Scientist: The target is a DUF1902 domain-containing protein from Caulobacteraceae, with this sequence: MARTFYVKAIWAPEAEVWCSESDIPGLVLQSETLEEFEDLIRHFAPDLLASNLNIHEAVTIRFDASRQLDVAAA

The starting nanobody, numbered sequentially, is: QVQLVESGGGLVQAGGSLRLSCAASGRTDSIDYVGWFRQAPGKERDIVAAIRAKSRAAYYADSVKGRFTISRDNAKNTVYLQMNSLKPEDTAVYYCNAEYYDDSTGETKYSWGQGTQVTVSS

Colleague: All structures and binding effects here are computed predictions, not measurements.

Scientist: What is your best estimate for Y to F at binder position 59: does it strengthen, weaken or preserve binding?

Colleague: It strengthens it greatly, by this estimate. In CDR2, Y59 hydrogen-bonds to the backbone of target G26 and rests against L29 and F44. Phenylalanine gives up that bond, keeps both hydrophobic neighbours and adds target L48, suggesting that this patch prefers a nonpolar ring. This mutant becomes the running best.

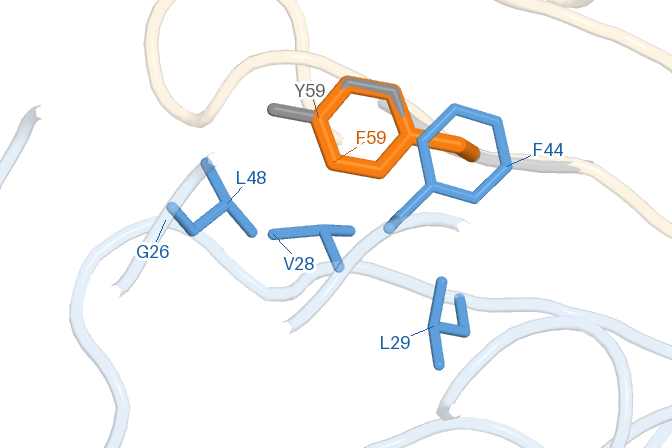
Y to F at position 59, with the old side chain gray, the new one orange, and target G26, V28, L29, F44 and L48 blue. Throughout, dashed lines are the polar contacts of just the one model drawn; the discussion ignores those that don't recur across predictions.

Scientist: Is Y to F at position 33, together with R to Y at position 56, expected to increase affinity over that running best?

Colleague: No; a large decrease is expected. In CDR1, F33 keeps tyrosine's contacts with L40, H43 and F44 on the target's helix. In CDR2, Y56 still touches target E32 but cannot form arginine's salt bridge, and the bridge from binder R52 to target D39 also disappears. Lost charge pairing may contribute, but neither mutation can be blamed alone.

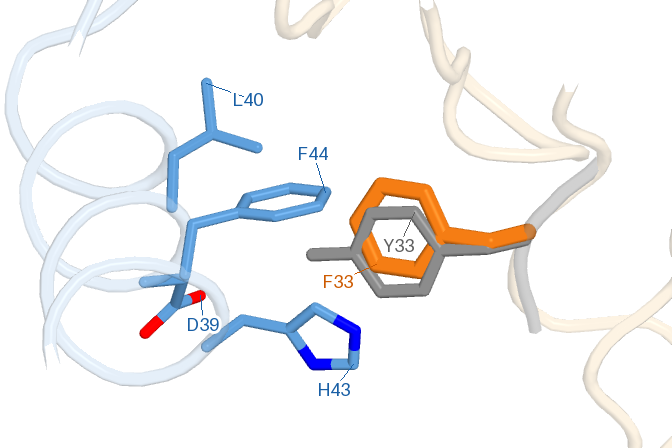
Y to F at position 33, beside target D39, L40, H43 and F44.

Scientist: Classify S to L at position 55 as affinity-enhancing, affinity-reducing or neutral.

Colleague: Strongly affinity-reducing, as predicted. S55 in CDR2 hydrogen-bonds to target E36, whereas leucine only lies against it. Replacing a carboxylate's polar partner with hydrocarbon is probably costly.

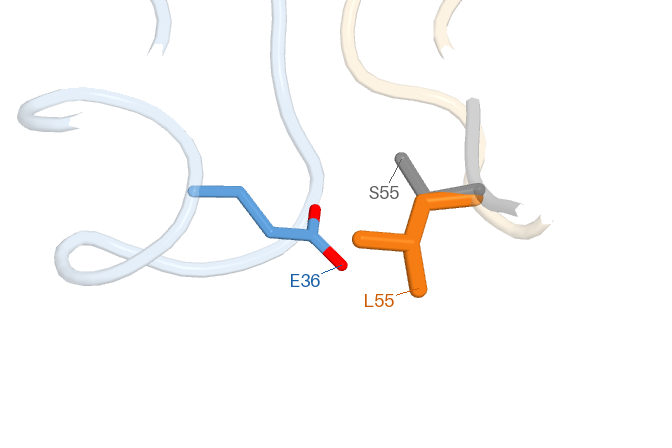
S to L at position 55, beside target E36.

Scientist: How do you estimate binding responds to Y to W at position 33 plus A to T at position 58?

Colleague: It weakens greatly, by this estimate. In the running best, Y33 covers target L40, H43 and F44, and A58 in CDR2 pairs its backbone with target Q30. The mutant cannot be placed reliably on the target, so contacts cannot tell us which mutation matters.

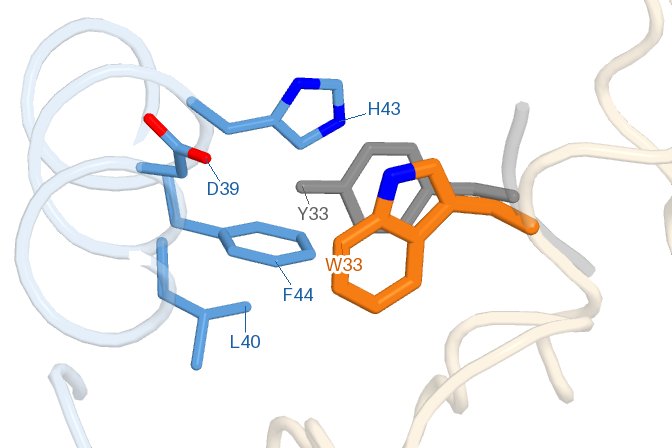
Y to W at position 33, with target D39, L40, H43 and F44.

Scientist: Should we expect higher affinity from S to H at position 55 with A to Y at position 58?

Colleague: No; a large drop is expected. H55 retains a hydrogen bond to target E36, Y58 retains the backbone bond to target Q30, and each adds packing against its partner. Binder R56 gains a backbone bond with target E32, while binder Y60 loses touch with Q30. These contacts do not explain the drop.

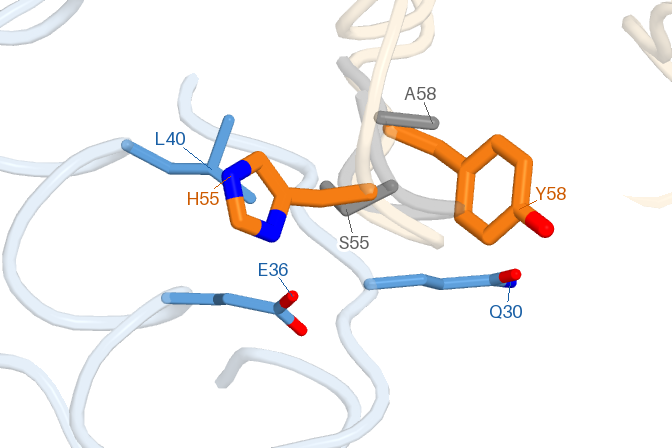
A to Y at position 58 and S to H at position 55, near target Q30, E36 and L40.

Scientist: How would you classify F to W at position 59?

Colleague: As strongly affinity-reducing in the prediction. Tryptophan keeps phenylalanine's contacts with target L29, F44 and L48 and restores the hydrogen bond to the G26 backbone. Binder A57 and A58 also gain contact with target E36 and Q30, respectively. The contacts alone do not account for the loss, though the larger ring may fit less comfortably. F59 stays.

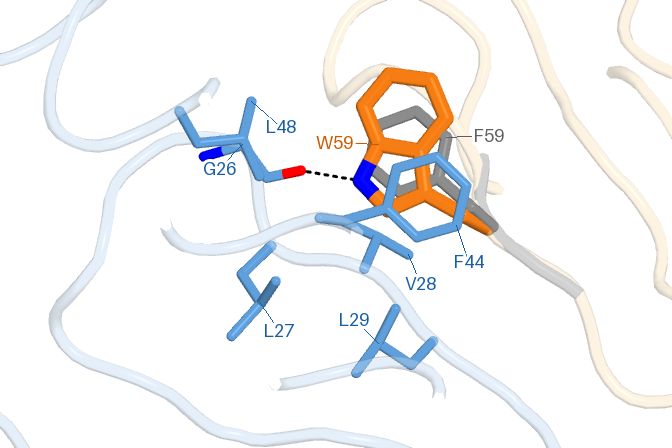
F to W at position 59, among target G26, L29, F44 and L48.

Scientist: By your estimate, does R to L at position 52 strengthen, weaken or preserve binding?

Colleague: It is estimated to weaken it sharply. R52 in CDR2 forms a salt bridge with target D39, which leucine cannot supply. No trustworthy bound arrangement emerges for the mutant, so the cause remains uncertain.

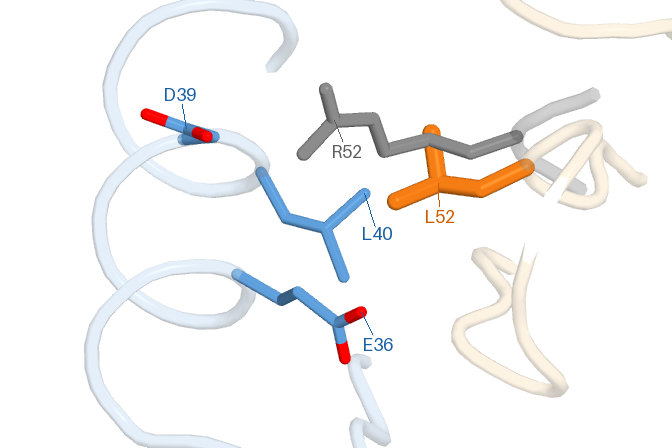
R to L at position 52, with target E36, D39 and L40.

Scientist: Is Y to V at position 33 expected to raise affinity?

Colleague: No; a steep fall is expected. Tyrosine spans target L40, H43 and F44, and valine may be too short to do so. That is only an inference, since this mutant's placement is unresolved.

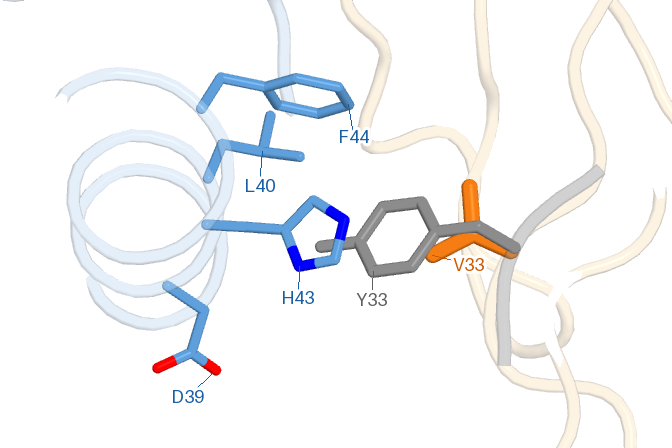
Y to V at position 33, with target D39, L40, H43 and F44.

Scientist: Is Y to I at position 33 enhancing, reducing or neutral for affinity?

Colleague: Strongly reducing, as modelled. Isoleucine reaches target H43 but loses tyrosine's contacts with L40 and F44, and binder R52 loses its salt bridge to target D39. Hydrophobicity alone seems a poor substitute for the ring's shape and reach.

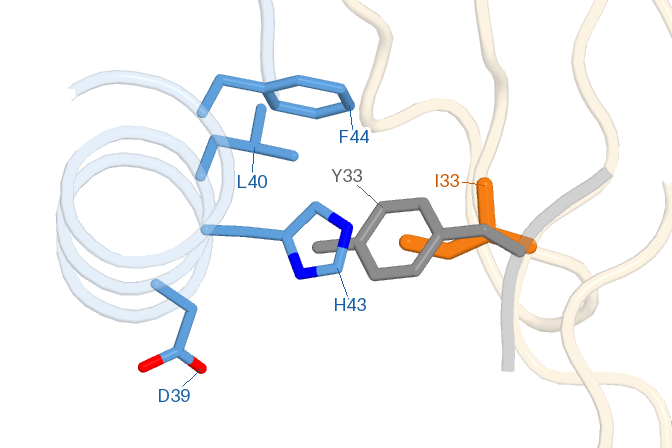
Y to I at position 33, near target D39, L40, H43 and F44.

Scientist: What is your estimate for R to M at position 52 combined with A to G at position 53?

Colleague: Binding strengthens, by this estimate. M52 trades the salt bridge for packing along target E36, D39 and L40. Position 53, also in CDR2, has no lasting target contact before or after. Binder A57 gains contact with target E36, while binder Y33 loses L40.

Flexible methionine may follow the helix better than leucine can, or glycine may let the loop adjust; their contributions cannot be separated. Both mutations join F59 in the running best.

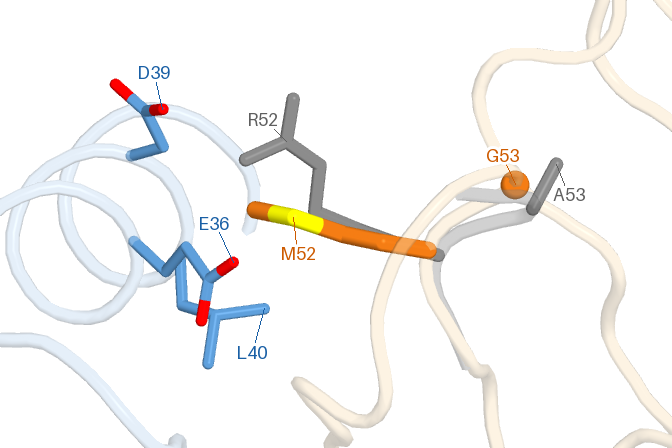
R to M at position 52 and A to G at position 53, near target E36, D39 and L40.

Scientist: On this new background, is F to W at position 59 expected to increase affinity?

Colleague: No; a large decrease is expected again. F59 sits against target L29, F44 and L48, but the tryptophan mutant has no dependable docking to compare with it. The mutations at 52 and 53 apparently do not make the larger ring acceptable.

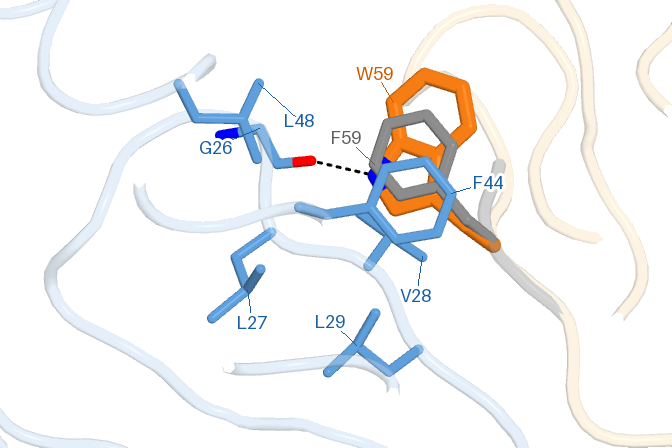
F to W at position 59, with target G26, L29, F44 and L48.

Scientist: Classify the effect on affinity of Y to S at position 33.

Colleague: Strongly reducing, by prediction. Y33 contacts target H43 and F44, while serine only grazes H43. Binder M52 shifts from target D39 to H43, binder S55 loses its hydrogen bond to E36, and binder A57 leaves target S31. A hydroxyl without the ring seems insufficient, and the disturbance extends into CDR2.

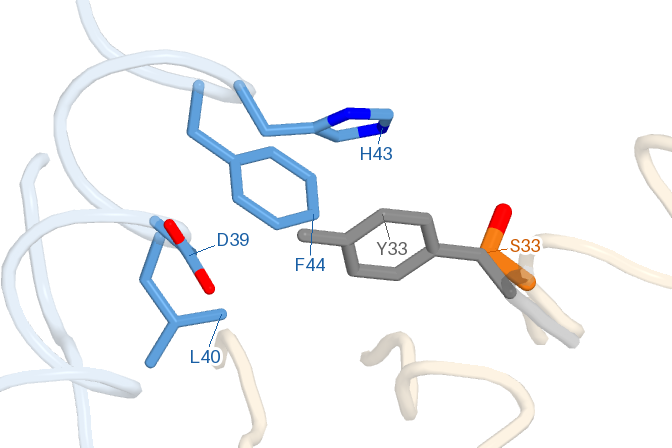
Y to S at position 33, near target D39, L40, H43 and F44.

Scientist: Would you estimate that A to S at position 57 strengthens, weakens or preserves binding?

Colleague: It strengthens it, by this estimate. A57 in CDR2 nestles against target S31, E36 and L40. Serine gives up L40 but adds hydrogen bonds to E36 and the backbone of target E32, so a small hydroxyl probably suits this polar spot.

Elsewhere, binder Y33 regains target L40, framework I47 meets target F44, and binder R56 bonds to the backbone of target E16, although binder M52 loses D39. S57 is carried into the running best.

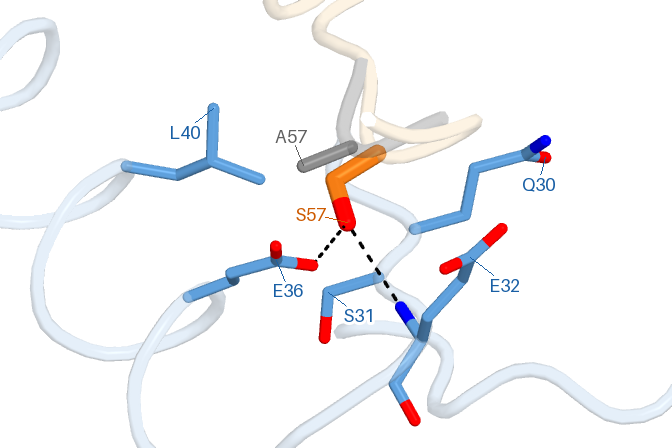
A to S at position 57, among target Q30, S31, E32, E36 and L40.

Scientist: Is an affinity gain expected from A to L at position 58?

Colleague: No; a large loss is expected. Leucine preserves alanine's backbone bond with Q30 on the target's strand and adds packing there, but binder R56 loses its bond to the target's E16 backbone. The extra bulk may disturb how the loop sits.

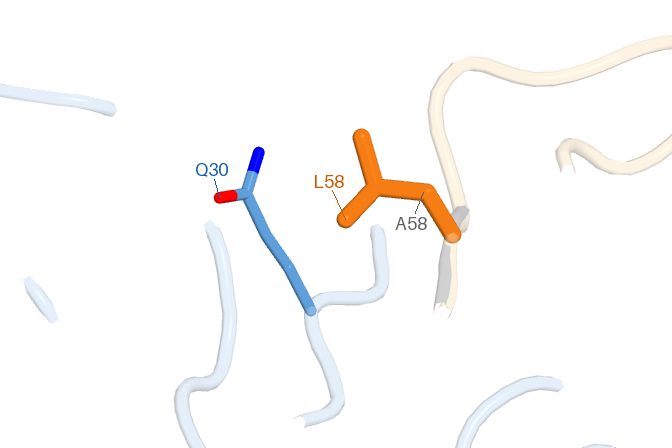
A to L at position 58, beside target Q30.

Scientist: Which class does F to H at position 59 fall into?

Colleague: Affinity-reducing, as computed. Histidine keeps target L29 and F44 and adds a hydrogen bond to the V28 backbone, but loses L48. As with tyrosine and tryptophan, a ring that bonds to the backbone fares worse than phenylalanine, plausibly because its surroundings are hydrophobic.

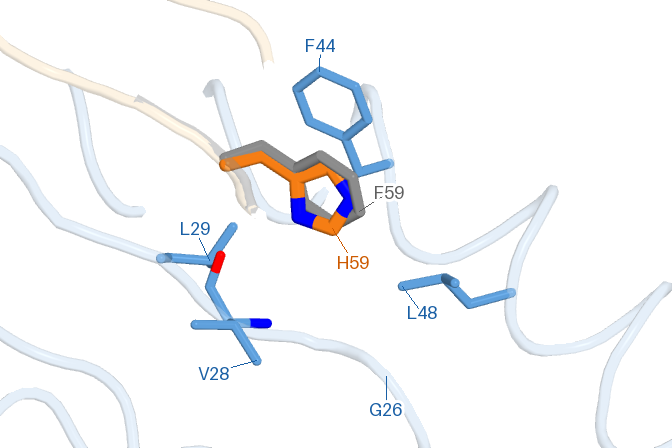
F to H at position 59, among target V28, L29, F44 and L48.

Scientist: What is your estimate for Y to W at position 33 on its own?

Colleague: Binding weakens greatly, by this estimate. Like tyrosine, tryptophan covers target L40, H43 and F44, and binder R56 gains a bond to the backbone of target A15. However, E99 in CDR3 loses its hydrogen bond to target H43, perhaps because the wider ring crowds that pairing.

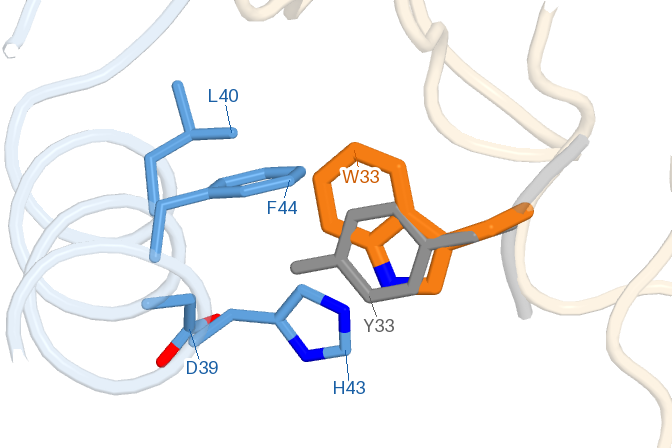
Y to W at position 33, beside target D39, L40, H43 and F44.

Scientist: Is F to L at position 59 expected to improve affinity?

Colleague: No; a large decrease is expected. Leucine touches target F44 and L48 but no longer L29. Binder D62 gains a backbone bond with target G26, while binder R56 loses its bond to target E16. The patch seems to need the breadth of a ring as well as nonpolar character.

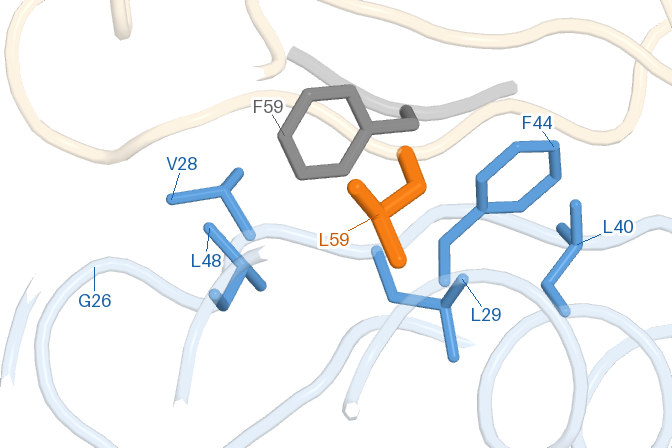
F to L at position 59, among target L29, L40, F44 and L48.

Scientist: Classify A to I at position 58: enhancing, reducing or neutral?

Colleague: Predicted to be strongly affinity-reducing. The backbone bond to target Q30 survives, but isoleucine adds no packing, and binder R56 again loses its bond to target E16. As with leucine, added bulk may be the problem, and A58 stays.

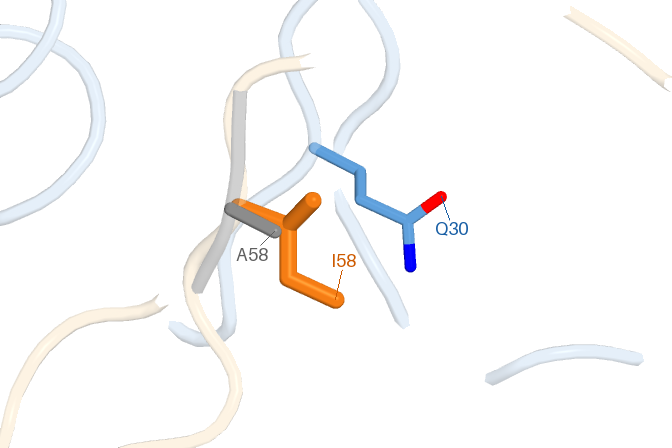
A to I at position 58, beside target Q30.

Scientist: Which design is best overall?

Colleague: The one combining R to M at position 52, A to G at position 53, A to S at position 57 and Y to F at position 59. It is predicted to bind far better than the start, with a confidently modelled interface.

Its sequence is: QVQLVESGGGLVQAGGSLRLSCAASGRTDSIDYVGWFRQAPGKERDIVAAIMGKSRSAFYADSVKGRFTISRDNAKNTVYLQMNSLKPEDTAVYYCNAEYYDDSTGETKYSWGQGTQVTVSS

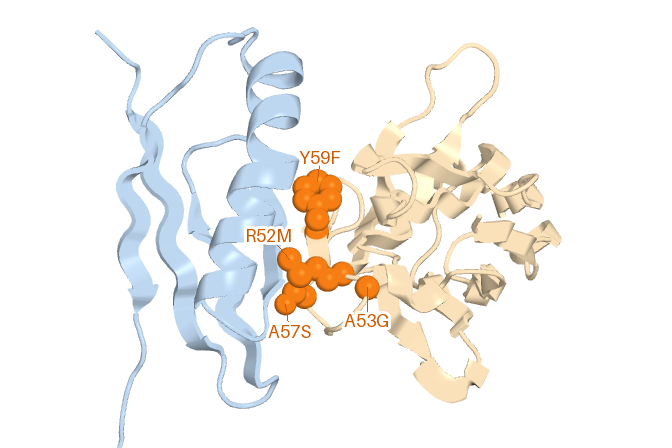
The final complex, with the target pale blue, the binder pale orange and side chains that differ from the start as orange spheres.

Scientist: What does this target want from a binder?

Colleague: The predictions favor well-fitted aromatic rings on its hydrophobic surface: binder F59 against target L29, F44 and L48, and binder Y33 against L40, H43 and F44. Binder I47 and A50 also lean on F44, and binder E99 bonds to H43. Along the target's strand, binder A58 and Y60 pair their backbones with Q30 and V28, and binder K65 rests on V28.

Near the target's acidic E32 and E36, they favor small hydrogen-bonding serines at binder positions 55 and 57. R56 supplies a salt bridge there, though its value is not isolated. M52 is favored in combination with G53.

They argue against bulk at 58, leucine at 55 or on its own at 52, tryptophan or small and aliphatic residues at 33, and larger, more polar or nonaromatic replacements for F59. Extra contacts appear to help only when the side chain also fits its site.